# Editing a nanobody against the phosphohistidine phosphatase SixA

The target was SixA from Cyanobacteriota: MTELYLIRHGIAAEPEQYSSDRDRPLTDEGKRKTRKVAARLSELNLHFGLILTSPLVRARQTAEILIAAGLSSQLEESNDLAFDGDIQNWLTWFEKWQQKGNTRLALVGHEPNLGNWAEILTWGEIRGSLVVKKAGIVGLTLPETGSPVGRSQLFWLASPKLLFVT

The starting nanobody, numbered sequentially along its chain, was: QVQLVESGGGVVQPGRSLRLSCAASGFTSDSYEMGWYRQAPGKQRELVASIFSYVGETNYADSVKGRFTISRDNSKNTMYLQMNSLKPEDTAVYYCAKREFGQYGPSKDYWGQGTQVTVSS

Predicted complex (target, then binder):
Amino acid sequence: MTELYLIRHGIAAEPEQYSSDRDRPLTDEGKRKTRKVAARLSELNLHFGLILTSPLVRARQTAEILIAAGLSSQLEESNDLAFDGDIQNWLTWFEKWQQKGNTRLALVGHEPNLGNWAEILTWGEIRGSLVVKKAGIVGLTLPETGSPVGRSQLFWLASPKLLFVT
Amino acid sequence: QVQLVESGGGVVQPGRSLRLSCAASGFTSDSYEMGWYRQAPGKQRELVASIFSYVGETNYADSVKGRFTISRDNSKNTMYLQMNSLKPEDTAVYYCAKREFGQYGPSKDYWGQGTQVTVSS
């Protein structure tokens, strides 16, 4: 069984403040809340074999916070996790990555793509029913063999607020 | 070509301070982690402190927490290690290192040549 965690980047600066959307960083509040989410995941004893992130600044910053909290020792980027990314390219890569015996993967990306990916994996099609909050998390169990499309099970959909409840 | 040049090492008495500098050039990626590693004779190289490019999160070895501070000056592409309250066990060659994160692929690691820090009375 492979566990997949879809993590939306934290709260970012307003678009009007930056000429390029690619460069919009997390706000101070976004960093603070993301650090709290990362600490909570560490308390839950989560460790990822890899964190794969969108190259957009706000996603990279989110992934760097996760790494700094000890949730993984491996960080890589993927253009497929950017706003215009393609789940099919990721699926092709994932098949090879999973064959190496890895069991937990984190993806850091954006809405609506993460919600859409969760639906494609769970139901085989986009329905627009899943919303992932900033710094929020979707957890999925993927099959060990064969396509995960329509064959994955969602076990976790959590906002940062829910994660902070002790 | 990525180049890392350390400076600021030397011989000091216990309880004193040193500041190491690492000048970096030739970056191929905006996504990286930089840090200081050290290796004492006969021991494995160990992480001392690290810092991430965009968020500035830091990580410290337990043996140096509260005594060492890593920092970065982006305008000069220079990383620093402020080492206070130095102890004889801090004696080592200190290496500046950079890990650049890759696209669907492993990171690339770069190392400086090292600078000697000796703490003795």

Every structure and binding outcome described here was predicted by computer rather than measured.

## Phe52Arg

Phe52Arg, in the nanobody's CDR2, scored far below the starting design, which remained the reference. The phenylalanine had rested against the target's Glu64, Ile67 and Ala68, whereas the arginine design could not be placed reliably. This largely nonpolar stretch of helix probably suited a ring better than a charged group.

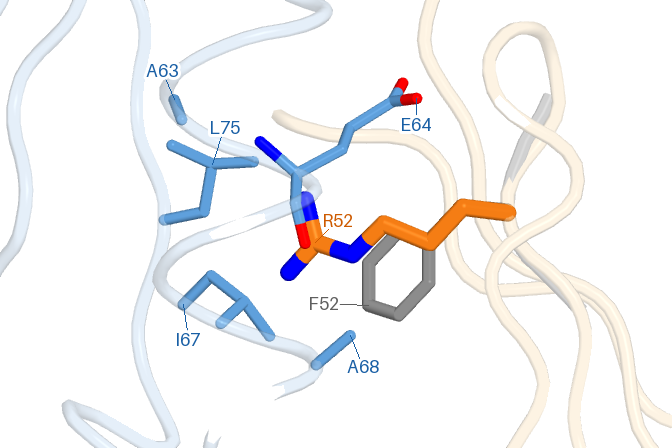
Phe52Arg laid onto the reference pose, with the old side chain gray, the new one orange and target residues, including Glu64, Ile67 and Ala68, blue. Dashes in these pictures mark polar contacts in a single prediction; the text follows the consensus of the predictions, so the two can differ.

## Tyr32Trp

In CDR1, Tyr32Trp left the prediction about level, and the reference stood. Both rings only grazed the target's Glu64, so the extra bulk apparently had little to work with.

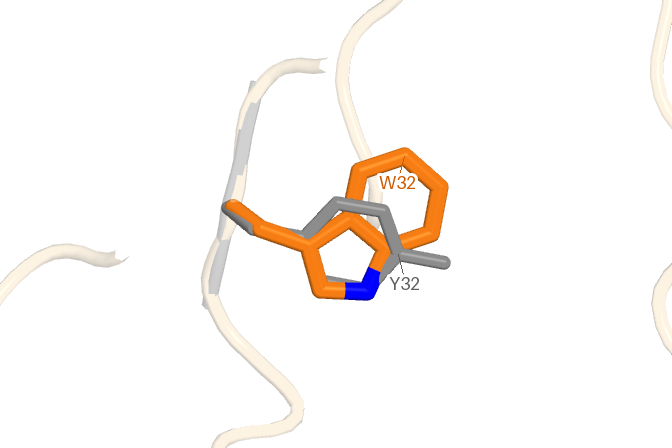
Tyr32Trp, with no target residue near enough to draw.

## Asp30Ser

Another CDR1 edit, Asp30Ser, scored about the same as the reference and was not kept. Aspartate had brushed the target's Arg60, and serine sat just as lightly against Arg60 and Glu77. Next door, the binder's Ser31 switched its hydrogen bond from target Glu77 to Glu64.

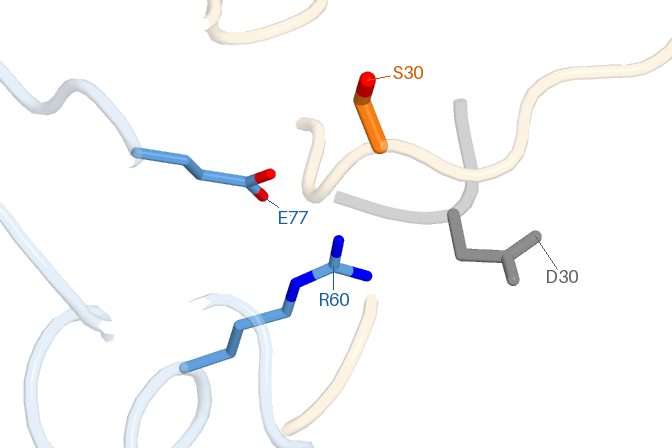
Asp30Ser beside target Arg60 and Glu77.

## Tyr54Leu

With Tyr54Leu in CDR2, the design came out ahead in the prediction and became the reference. Leucine gave up tyrosine's contact with target Val57 and its hydrogen bond to Arg60, but still packed against Arg60 and Glu64 and kept the backbone hydrogen bonds to Gln61 and Glu64. The smaller side chain may have fitted the helix more comfortably. The binder's Ser31 also switched to target Glu64, though that same shift had brought no advantage with Asp30Ser.

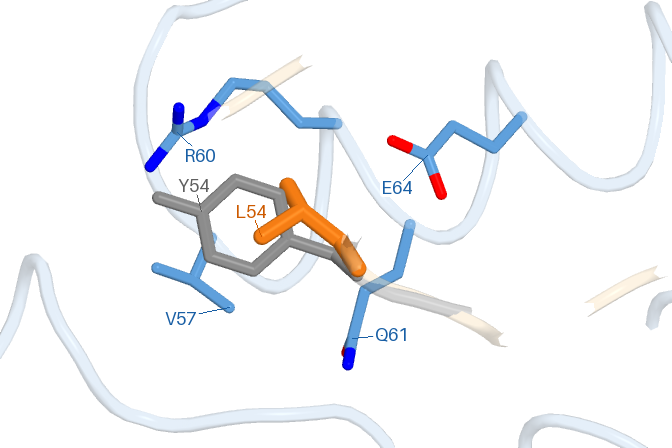
Tyr54Leu among target Val57, Arg60, Gln61 and Glu64.

## Val55Ser

The predicted effect of Val55Ser, one step along CDR2, was positive, and it joined Leu54 in the reference. Valine had lain against the target's Lys31, Gln61, Glu64 and Ile65. Serine's packing narrowed to Glu64, but it added a side-chain hydrogen bond to that residue while retaining the backbone one. In such polar surroundings, a small hydroxyl was plausibly worth more than broad hydrophobic contact.

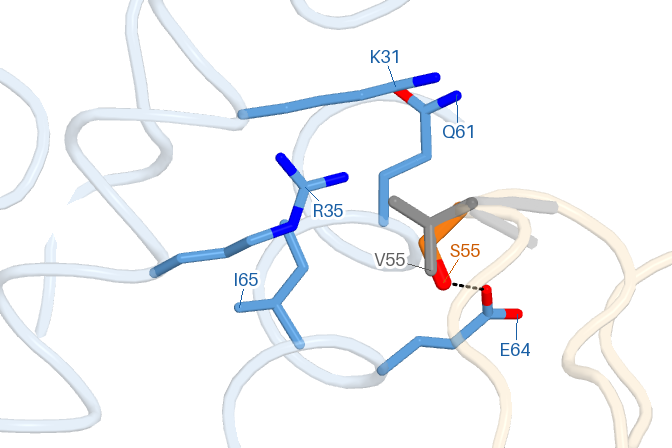
Val55Ser with target Lys31, Gln61, Glu64 and Ile65.

## Tyr104Asp

Tyr104Asp, in CDR3, made the nanobody far less likely to bind, by the model, and was dropped. Tyrosine had packed against the target's Leu52, Ser78, Asp80 and Trp93, with hydrogen bonds to Ser78 and Asp80 and a backbone pairing with Glu77. With aspartate, no dependable complex emerged. The target's acidic Glu76, Glu77 and Asp80 may have repelled the new negative charge.

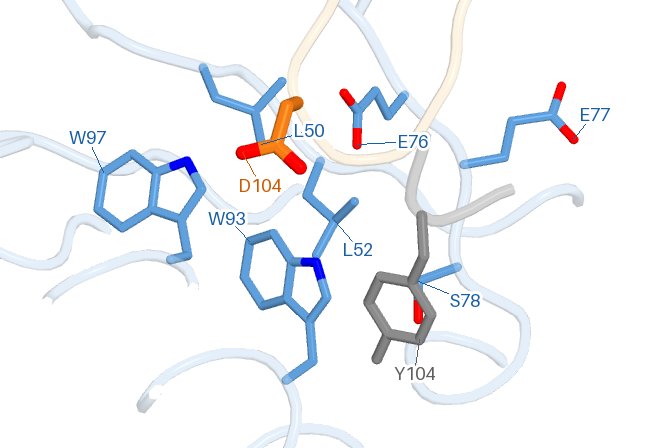
Tyr104Asp laid onto the reference pose near target Leu52, Glu76, Glu77, Ser78 and Trp93.

## Gly102Asn

The CDR3 edit Gly102Asn came out far behind in the prediction, so glycine stayed. Its backbone had hydrogen-bonded to that of target Glu77, but the asparagine design had no trustworthy pose. Glycine allows backbone shapes that other residues resist, and the loop may have needed one.

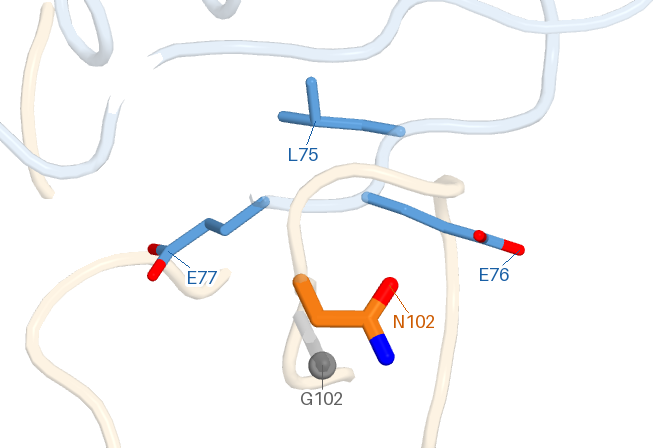
Gly102Asn overlaid on the reference pose beside target Leu75, Glu76 and Glu77.

## Glu57Asp

Back in CDR2, Glu57Asp had a roughly neutral predicted effect and was not carried forward. Glutamate had formed a salt bridge with target Arg35 and packed against Arg35, Ile65 and Ala68. The shorter aspartate held on to the bridge and Ala68. Meanwhile, the binder's Ser55 traded packing against target Glu64 for Ile65 and gained a backbone hydrogen bond to Arg35. Charge seemed to matter more than reach.

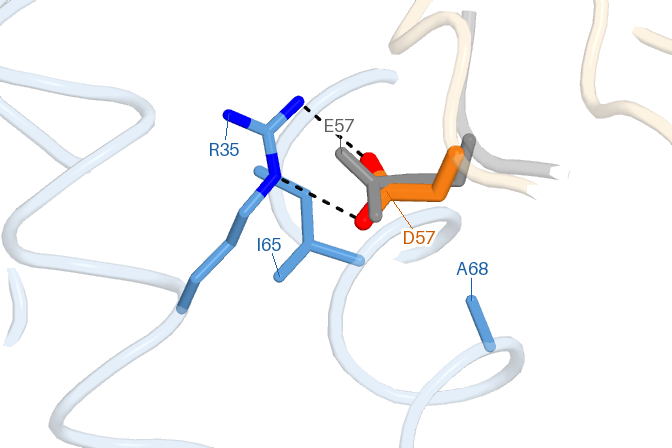
Glu57Asp with target Arg35, Ile65 and Ala68.

## Arg99Ile

Arg99Ile, in CDR3, scored far below the reference and was set aside. Arginine had donated a hydrogen bond to the backbone of target Ser73, while isoleucine found no lasting partner. Elsewhere, binder Asp30 lost a salt bridge to target Arg60, binder Phe52 lost contact with target Ala68, and binder Leu54 lost its backbone hydrogen bond to target Glu64. Such scattered losses suggested that the whole nanobody had shifted.

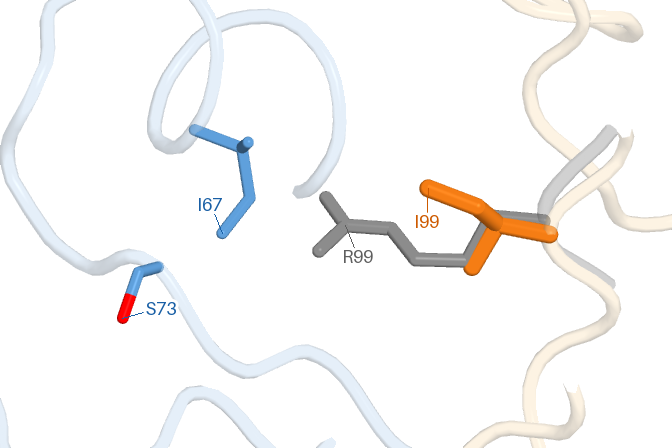
Arg99Ile near target Ile67 and Ser73.

## Glu57Tyr

For Glu57Tyr in CDR2, the predicted effect was strongly negative, leaving the reference unchanged. The model could not settle on a complex. A bulky, neutral ring was probably no substitute for the acid that had paired with target Arg35.

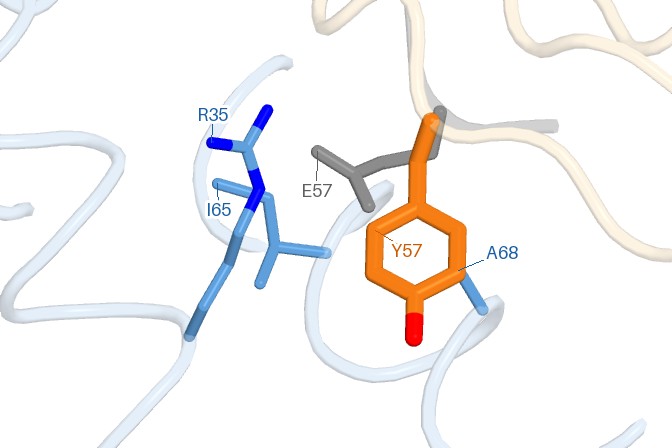
Glu57Tyr beside target Arg35, Ile65 and Ala68.

## Tyr104Arg

Carrying Tyr104Arg in CDR3, the design was more likely to bind, by the model, and took over as the reference. Tyrosine's extensive packing and hydrogen bonds gave way to a glancing contact with target Glu76. The binder's Asn59 gained a hydrogen bond to the backbone of target Ala68, and the backbone of binder Ser107 gained one to target Gln74. In exchange, binder Arg99 lost its bond to target Ser73, and binder Ser31 and Ser55 stopped packing against target Arg60 and Glu64, respectively.

The contacts alone did not explain the gain. A positive charge may have suited this acidic region, which would also fit the result with aspartate.

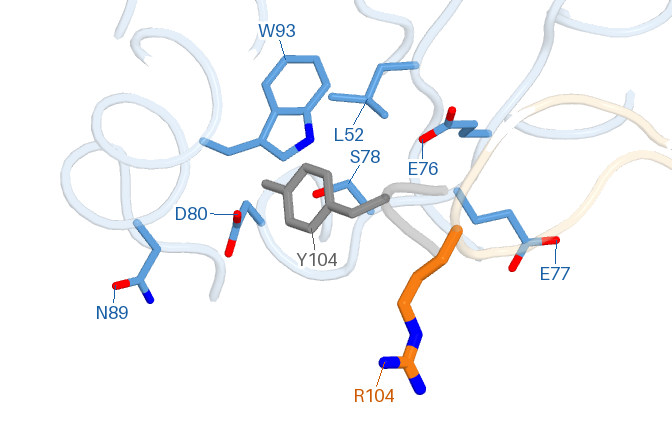
Tyr104Arg with target Leu52, Glu76, Glu77, Ser78, Asp80 and Trp93.

## Arg99Gln

Arg99Gln came out behind in the prediction, and CDR3 kept its arginine. By now that arginine only skimmed the target's Ile67 and Ser73, whereas glutamine restored the hydrogen bond to the Ser73 backbone. That bond therefore seemed not to be the source of arginine's value, which may have lain in its charge or in shaping the loop.

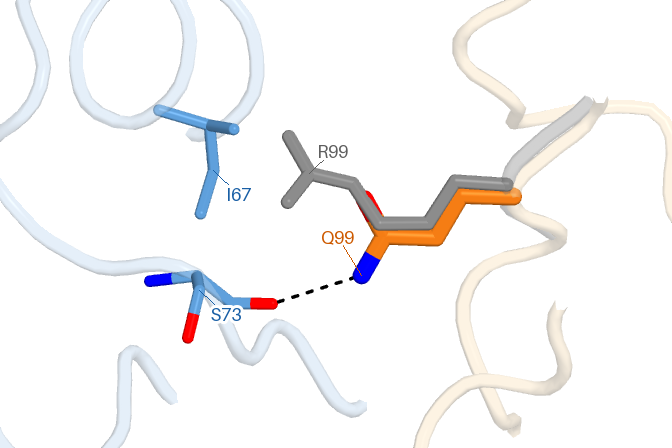
Arg99Gln next to target Ile67 and Ser73.

## Ser55Met

The design with Ser55Met in CDR2 scored far below the reference and was discarded. Methionine spread across the target's Lys31, Gln61, Glu64 and Ile65, much as valine had, but lacked serine's side-chain hydrogen bond to Glu64 and backbone bond to Lys31. The binder's Ser31 and Leu54 also lost hydrogen bonds to target Glu64 and Gln61, respectively. New bonds from binder Arg99 and Arg104 to target Ser73 and Ser78 apparently could not compensate.

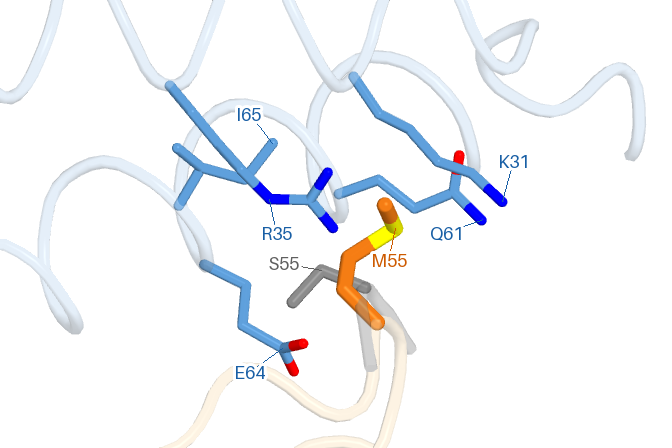
Ser55Met among target Lys31, Gln61, Glu64 and Ile65.

## Glu57Lys

Reversing a CDR2 charge with Glu57Lys made binding far less likely, by the model, so glutamate remained. No convincing pose was found. Lysine would have faced the positive charge of target Arg35, presumably turning a salt bridge into repulsion.

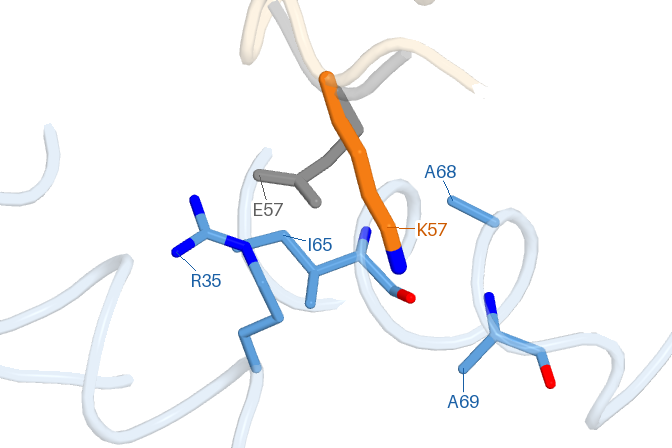
Glu57Lys laid onto the reference pose near target Arg35, Ile65, Ala68 and Ala69.

## Gly102Ala

Gly102Ala, in CDR3, had a negative predicted effect and was not adopted. Glycine and alanine both made only faint contact with the target's Leu75, Glu76 and Glu77, so the contacts offered no explanation. As with asparagine, reduced backbone freedom was a possible cause.

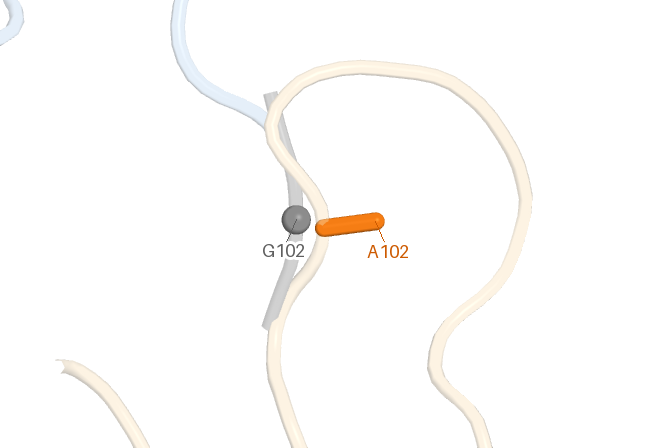
Gly102Ala, with no target residue close enough to show.

## The resulting nanobody

The best design combined Tyr54Leu, Val55Ser and Tyr104Arg. It scored far above the start, and its interface was predicted with confidence.

Its sequence was: QVQLVESGGGVVQPGRSLRLSCAASGFTSDSYEMGWYRQAPGKQRELVASIFSLSGETNYADSVKGRFTISRDNSKNTMYLQMNSLKPEDTAVYYCAKREFGQRGPSKDYWGQGTQVTVSS

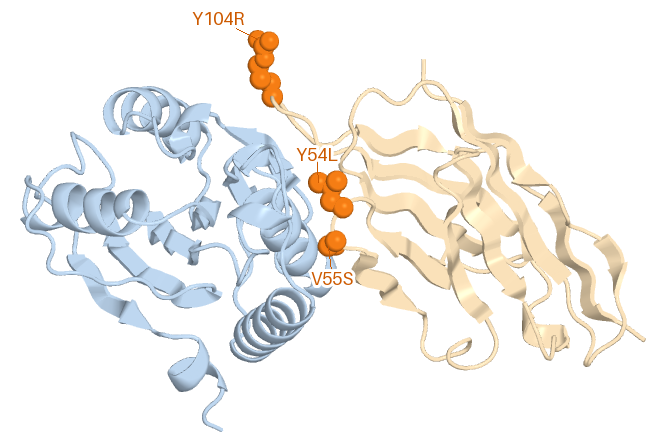
The whole final complex, with the target pale blue, the binder pale orange and the side chains from Tyr54Leu, Val55Ser and Tyr104Arg as orange spheres.

## What SixA wanted from a binder

The predictions favored an interface built on CDR2 against the target's helices around Glu64. On the binder, that meant a hydrophobic ring at 52, leucine over tyrosine at 54, a small hydrogen-bonding serine at 55, and an acid of either length at 57 to meet target Arg35. The binder's Asp30, Ser31 and Asn59 added polar contacts.

In CDR3, Phe101 rested on target Leu75, while the backbones of binder Gly105 and Ser107 bonded to Glu76 and Gln74 on the same target strand. The model also preferred arginine at 99 and 104 and glycine at 102, although all three ended up with little direct contact. It disfavored arginine at 52, methionine's bulk at 55, tyrosine or lysine at 57, neutral isoleucine or glutamine at 99, even a small side chain at 102, and aspartate at 104.